A histidine on a helix, flanked by hydrophobic side chains and a glutamine, marks the site on this target, a DUF1652 domain-containing protein from Pseudomonas. The binder is a nanobody. Nothing here is measured in a lab: a computer model supplies both the structures and the outcomes.

Target sequence: MAKMPLKVAVLHIRQYFQPLVVNITPLTSRTMDVTLLDPKTGESVTLQAIPCRRMISPAELFQLINLIESQAEARMPSVFSSHFVNKLHQL

Starting nanobody: QVQLVESGGGLVQPGGSLRLSCAASGFTFSIFPENWYRQVPGQGLEWVTSILTSTYYEYADSVKGRFTVSRDNPKSTVSLQMNSLKPEDTGVYYCMAFVNPPGLQFHWGQGTQVTVSS

Backbone model:
């Protein structure tokens, strides 16, 4: 099973959520806080206690991205109608 | 259709160098991180390096200082310069891209063999 370090998974997460600014704050070895910031408006959301692992498979990365997007969209729906994020979802 | 094709593998003496390339097609190359993995005989896949941009990249500790990853977005290629090669670097090297068309999409190349031996 191909796994990547969490720091590499963060590269993928940052790219996926462009143009939103992603900040990751590790809380424990298995959880982290994720902040998404809209740089145009300054609006932000912090998702608490998101599960993470030190080594992450590509399938786990997709699950993690989907979790982050679902929770953030519920809190910032106008931002997630943006063309960039929705376009990447449909590729 | 997403395709990744590795090339540049071969037989080299310890201390030698090789440059691997991965040619990508079928997706918007410039916006996705590109990854190198290797399969060492008798072991599972080992992450080697990943690159998003010239300033966002990571290396496994075992290759740091010896390997350099780079990408050429106009040519849709990622390259791995491998210097100071050791017998422990012997394996099949794969590139991998993580793209998000509908559903989960992990795309692997067929691999290129690197053999480091006297």
């Amino acid at each position: 099973m191909a796994k990547m370090p969490l720091k590499v998974a963060v590269l993928h997460i940052r790219q996926y959520f462009q143009p939103l600014v992603v900040n990751i704050t590790p809380l424990t070895s298995r959880t982290m806080d994720v902040t998404l910031l809209d740089p145009k408006t300054g609006e932000s959301v912090t998702l608490q206690a998101i599960p993470c692992r030190r080594m992450i498979s590509p399938a786990e990365l997709f699950q993690l991205i989907n979790l982050i997007e679902s929770q953030a969209e519920a809190r910032m729906p106008s931002v997630f109608s943006s063309h960039f994020v929705n376009k990447l979802h449909q590729l | 259709q997403v395709q990744l094709v590795e090339s540049g593998g071969g037989l080299v003496q310890p201390g030698g160098s090789l440059r691997l390339s991965c040619a990508a097609s079928g997706f918007t190359f410039s916006i996705f991180p590109e990854n190198w993995y290797r399969q060492v005989p008798g072991q599972g896949l080992e992450w080697v390096t990943s690159i998003l941009t010239s300033t966002y990249y990571e290396y496994a500790d075992s290759v740091k200082g010896r390997f350099t990853v780079s990408r050429d977005n106009p040519k849709s290629t990622v390259s791995l310069q491998m210097n100071s090669l050791k017998p422990e670097d012997t394996g099949v090297y794969y590139c991998m891209a993580f793209v998000n068309p509908p559903g989960l999409q992990f795309h692997w190349g067929q691999g290129t063999q690197v053999t480091v031996s006297s």

Residues are numbered sequentially along each chain, not by an antibody scheme. Every substitution is made in the binder and judged against the parent, the best design so far.

## Trial 1: N35L

N35, in CDR1, hydrogen-bonds to target H12. Does N35L affect how the binder binds the target?

Prediction: It seems to: binding weakens, and the parent stays. The variant cannot be placed on the target with confidence, so its contacts are unknown. Leucine's inability to hydrogen-bond with the histidine may be the cause.

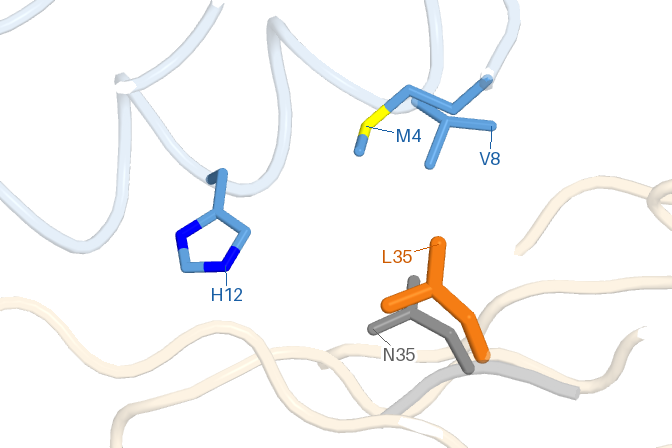
N35L beside target M4, V8 and H12, with the old side chain gray, the new one orange and the target blue. The close-ups each come from a single predicted structure, whose polar contacts are dashed; only those that persist from model to model count as bonds in the text.

## Trial 2: P33A

P33, in CDR1, rests against target H12 and Q15. Does the P33A variant hold on more tightly?

Prediction: Seemingly yes, and it becomes the parent. The backbones of A33 and binder F98 now hydrogen-bond to target Q15, while that of binder I31 lets go. Removing proline's ring frees a backbone NH and may help the loop settle against the glutamine.

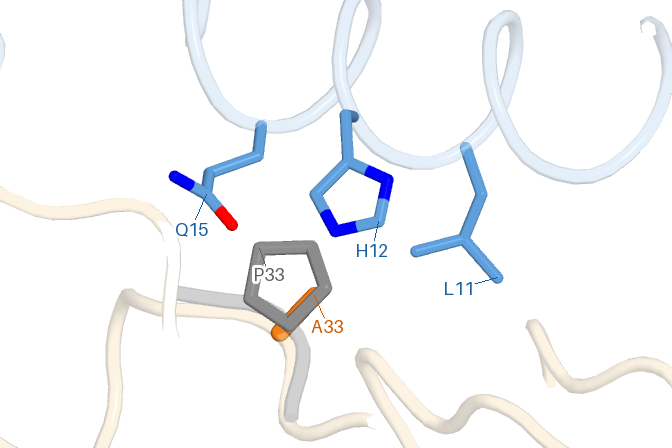
P33A near target L11, H12 and Q15.

## Trial 3: L52F and N100W

L52, in CDR2, touches target L11 and Q15; N100, in CDR3, touches target L91. True or false: L52F with N100W strengthens binding.

Prediction: True, binding improves, and both are carried forward. F52 lies against target L11 and H12, and W100 reaches target Q15, Y16 and L88. The broad rings probably bury more surface, though neither can be credited alone.

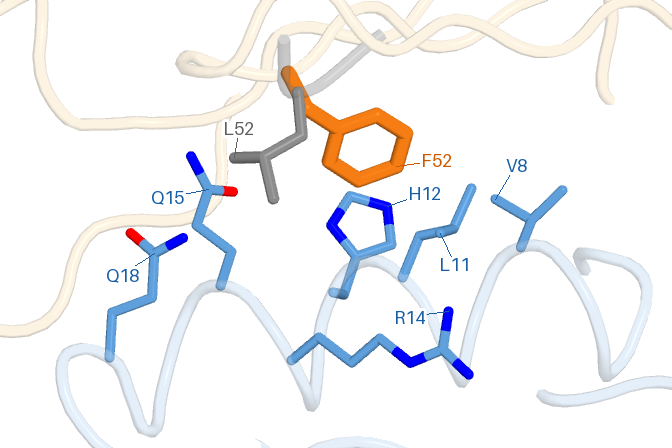
L52F among target V8, L11, H12 and Q15.

## Trial 4: Q105L and F106M

In CDR3, Q105 grazes target F62, and F106 sits against target P58 and F62. Could Q105L with F106M weaken the interaction?

Prediction: Yes, it likely does, so the parent stays. L105 makes no lasting contact, and M106 keeps target P58 but loses F62. The missing contact between aromatic rings is a plausible cause, though the two effects are not separated.

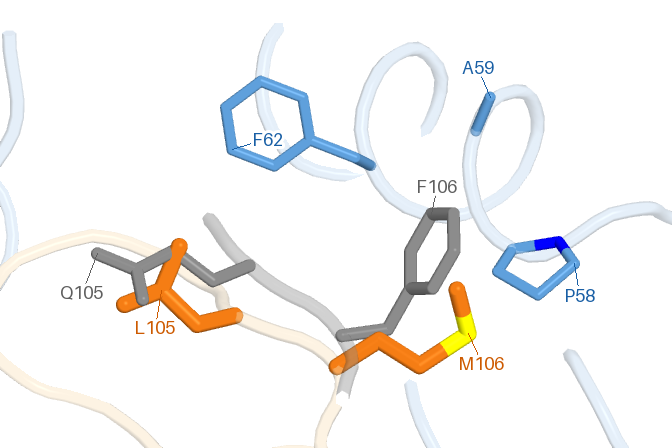
Q105L and F106M near target P58, A59 and F62.

## Trial 5: F52L and L104Q

F52 touches target L11 and H12, while L104, in CDR3, nestles against target Y16, F62 and I65. Is a variant with F52L and L104Q a better or worse one to order than the parent?

Prediction: Worse; binding drops, and the pair is discarded. L52 shifts to target R14 and Q15, and Q104 keeps only target F62. Polar glutamine probably suits that hydrophobic patch poorly, but losing the ring at 52 may also matter.

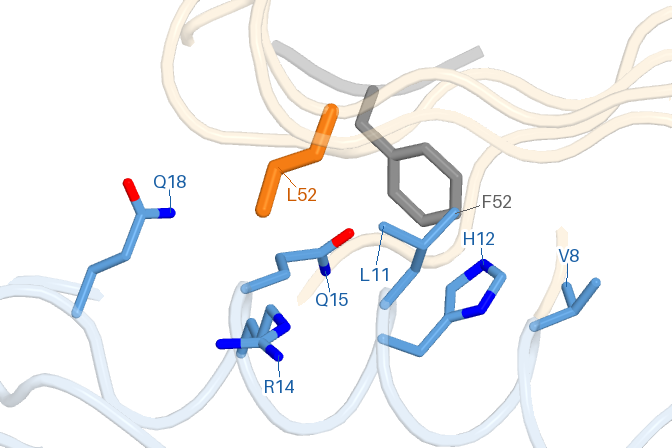
F52L near target L11, H12, R14 and Q15.

## Trial 6: P101L

P101, in CDR3, touches target L88. Does the P101L variant retain less affinity than the parent?

Prediction: No, it retains about the same, and the parent stays. L101 meets target L91 instead, apparently trading one hydrophobic contact for a comparable one.

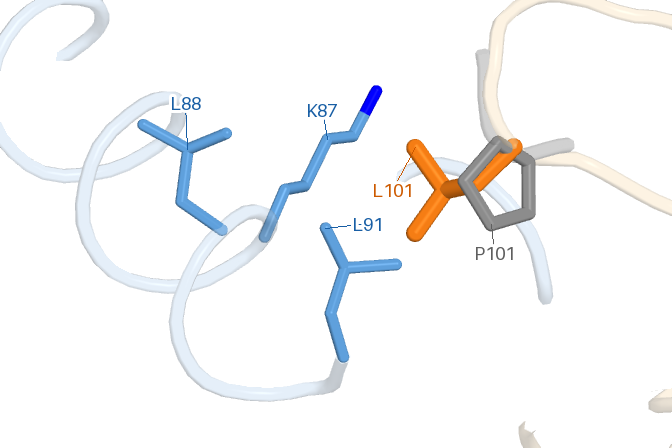
P101L near target K87, L88 and L91.

## Trial 7: F98L and Q105Y

F98, in CDR3, is surrounded by target M4, H12, P58, L61 and F62; Q105 only brushes target F62. Does F98L with Q105Y affect binding?

Prediction: It seems to: binding weakens, and neither is kept. L98 reaches only target H12 and F62, while Y105 remains peripheral. Leucine probably underfills the space the ring occupies, although Q105Y may contribute.

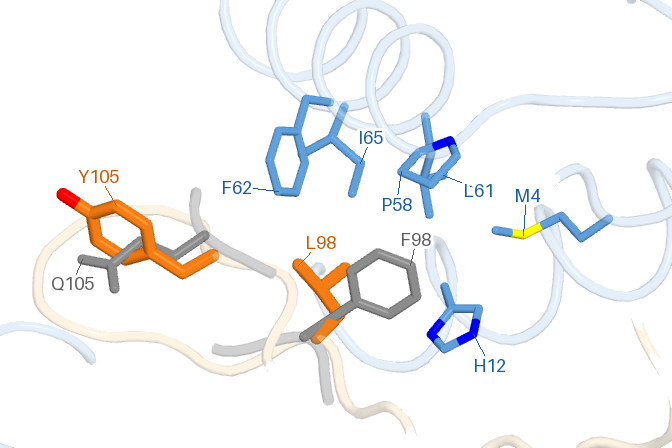
F98L and Q105Y with target M4, H12, P58, L61 and F62.

## Trial 8: F32V and P101E

F32, in CDR1, skims target Q15, and P101 touches target L88. Does the variant with F32V and P101E hold on more tightly?

Prediction: Seemingly yes, and both enter the parent. V32 presses against target Q15, which now hydrogen-bonds to the backbones of binder V32 and F52 instead of I31. Binder W100 gains target F62, while E101 just grazes target K87. A smaller residue at 32 may improve the fit, and glutamate may favor the nearby lysine, but their shares are unknown.

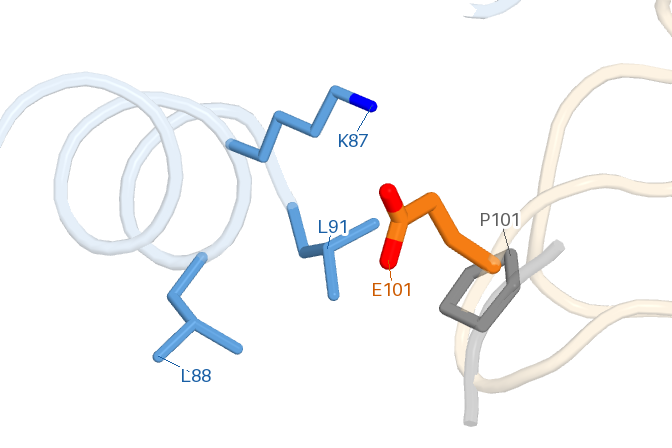
P101E near target K87, L88 and L91.

## Trial 9: S50G and L104Q

S50, in CDR2, lightly touches target V8 and H12; L104 lies against target Y16, F62 and I65. True or false: S50G with L104Q strengthens binding.

Prediction: False; binding gets much weaker, and the parent stays. Neither new residue keeps a stable contact. L104Q again accompanies a loss, suggesting that the patch needs hydrophobic cover, though glycine could also loosen CDR2.

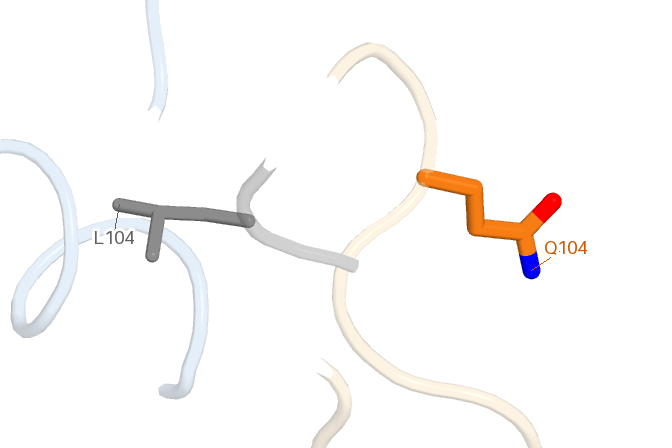
L104Q, with the old binder overlaid on the new pose and no target residue near enough to draw.

## Trial 10: F106T

F106 covers target P58 and F62. Could F106T weaken the interaction?

Prediction: Yes, it likely does, and it is discarded. T106 keeps only target P58, and binder V32 and F52 lose their hydrogen bonds to target Q15. Threonine may be too short to replace the ring against target F62.

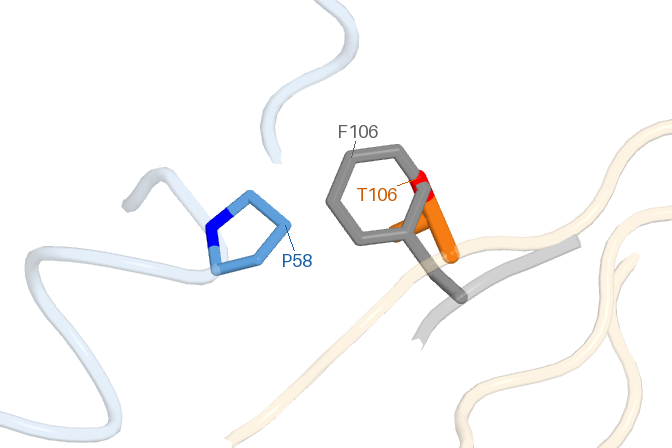
F106T near target P58, with the old binder overlaid on the new pose.

## Trial 11: I31M and F106T

I31, in CDR1, has no lasting target contact, while F106 meets target P58 and F62. Is a variant with I31M and F106T a better or worse one to order?

Prediction: Neither; it binds about the same, so the parent stays. M31 reaches target L91, T106 only brushes target P58 and F62, and binder A33 takes over hydrogen bonding to target Q15. These new contacts may offset the cost of F106T.

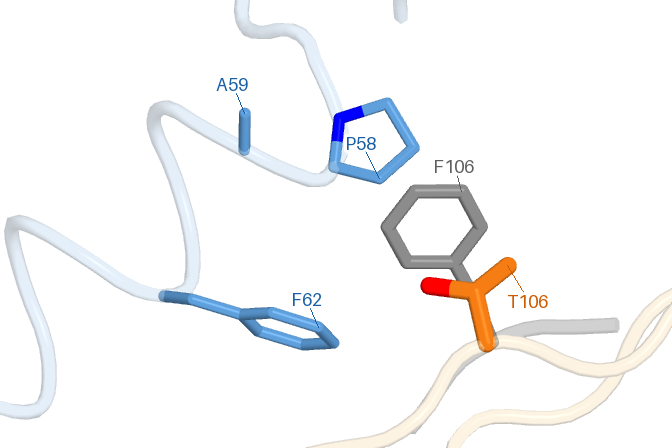
F106T near target P58, A59 and F62.

## Trial 12: F29Y and E58Q

F29, in CDR1, stays clear of the target. E58, in CDR2, forms a salt bridge with target K7 and touches target L11. Does the variant with F29Y and E58Q retain less affinity?

Prediction: No, it retains about the same, and the parent stays. Y29 also stays clear, while Q58 gives up the salt bridge and touches target V8 and L11. The charge pair may add little, or the new packing may compensate.

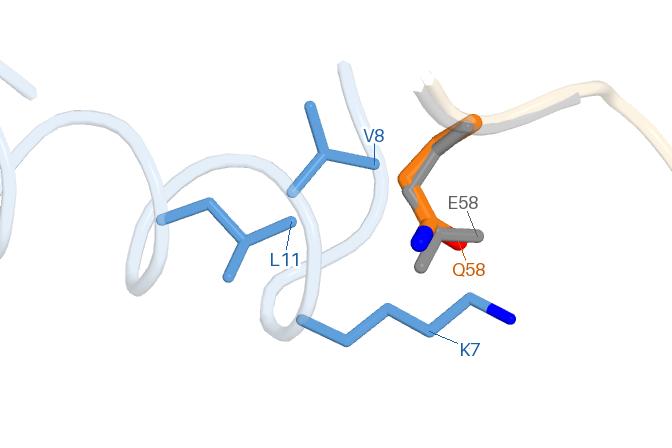
E58Q near target K7, V8 and L11.

## Trial 13: F98E and W100Y

F98 fills the space among target M4, H12, P58, L61 and F62; W100 touches target H12, Y16 and F62. Does F98E with W100Y affect binding?

Prediction: It seems to: binding weakens sharply, and neither is kept. E98 keeps only target H12, to which it hydrogen-bonds, and Y100 keeps only target Y16. One hydrogen bond probably cannot repay the lost packing and a charge in hydrophobic surroundings, though the blame cannot be divided.

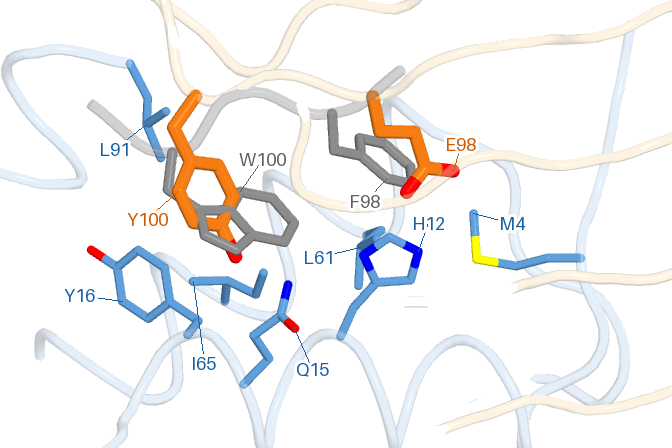
F98E and W100Y with target M4, H12, Y16, L61 and I65.

## Trial 14: I31M

I31 makes no consistent contact with the target. Does the I31M variant hold on more tightly?

Prediction: Seemingly not; its grip stays similar, and the parent stays. M31 grazes target Q15, while binder V32 loses that residue. Any benefit from methionine apparently depends on context, such as the presence of F106T.

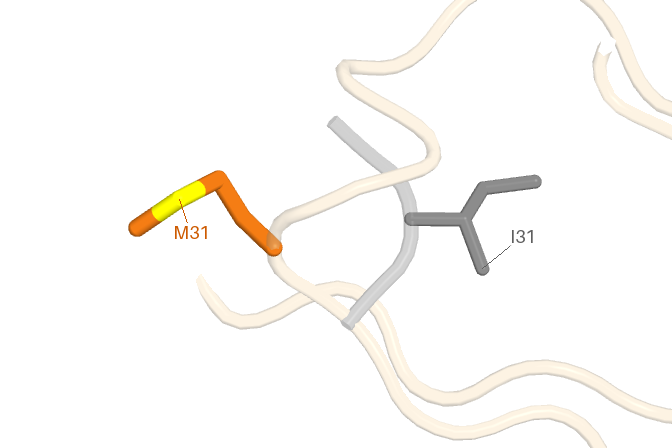
I31M, with the old binder overlaid on the new pose and no target residue near enough to draw.

## Trial 15: L104I

L104 sits against target Y16, F62 and I65. True or false: L104I strengthens binding.

Prediction: False; binding gets much weaker, and leucine stays. I104 keeps target F62 and I65 but swaps Y16 for L88, and binder F52 loses its hydrogen bond to target Q15. Isoleucine branches closer to the backbone and may distort the loop, though the contacts hardly explain so large a drop.

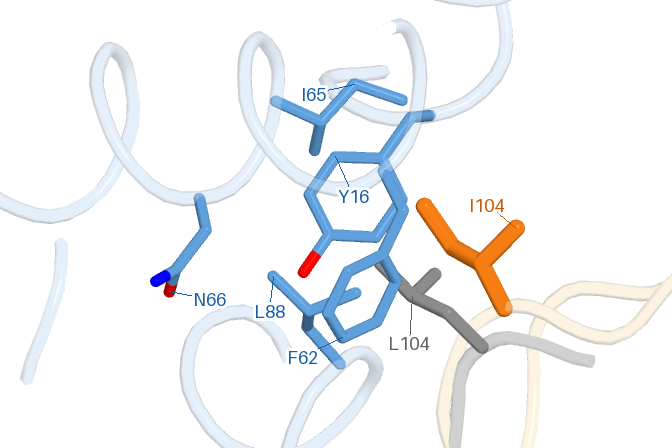
L104I among target Y16, F62, I65 and L88.

## Trial 16: F52M and L104I

F52 touches target L11 and H12, and its backbone hydrogen-bonds to target Q15. L104 meets target Y16, F62 and I65. Could F52M with L104I weaken the interaction?

Prediction: Yes, likely by a lot, so the parent stays. M52 touches target L11, H12 and Q15 without the hydrogen bond. I104 keeps only target F62, which binder F98 and W100 both lose. L104I is very costly alone, so the effect of F52M is unclear.

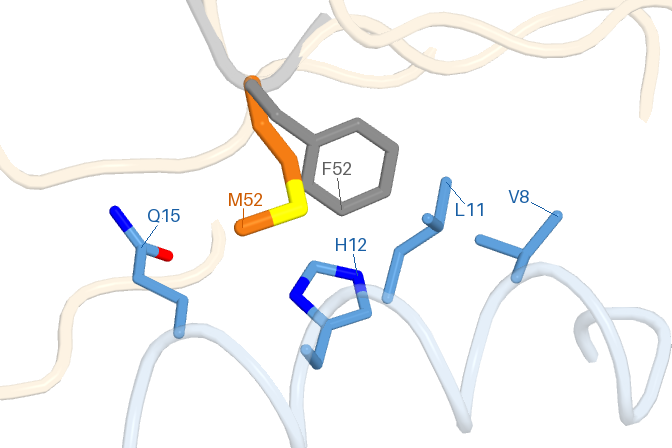
F52M near target V8, L11, H12 and Q15.

## What the predictions favor

The best design comes from trial 8. It carries F32V, P33A, L52F, N100W and P101E, has a confidently modelled interface, and is predicted to bind far better than the start.

Final nanobody: QVQLVESGGGLVQPGGSLRLSCAASGFTFSIVAENWYRQVPGQGLEWVTSIFTSTYYEYADSVKGRFTVSRDNPKSTVSLQMNSLKPEDTGVYYCMAFVWEPGLQFHWGQGTQVTVSS

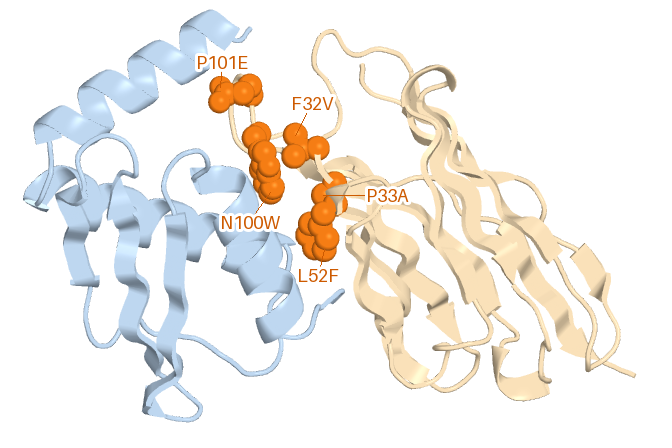
The final complex, with the target pale blue, the binder pale orange and side chains that differ from the start as orange spheres.

The predictions favor a hydrophobic CDR3 gathered around target F62. Binder F98 spans target M4, H12, P58, L61 and F62, W100 covers target H12, Y16 and F62, and F106 meets target P58 and F62. Position 104 appears to need leucine's shape as well as its hydrophobicity, since every replacement tried accompanies a predicted loss.

Around target H12 and Q15, the favored design keeps polar N35, places an aromatic ring at 52, and has the smaller V32 and A33, with backbone hydrogen bonds to the glutamine. Framework residues Y37, L45, W47 and W108 cradle the target's N-terminal end. Positions 29, 31, 58 and 101 look more tolerant.

The predictions argue against leucine at 35, isoleucine or glutamine at 104, and smaller or charged side chains at 98, although the evidence for 98 and for Q104 comes from paired substitutions. Giving up the ring at 106 is also disfavored unless another change compensates.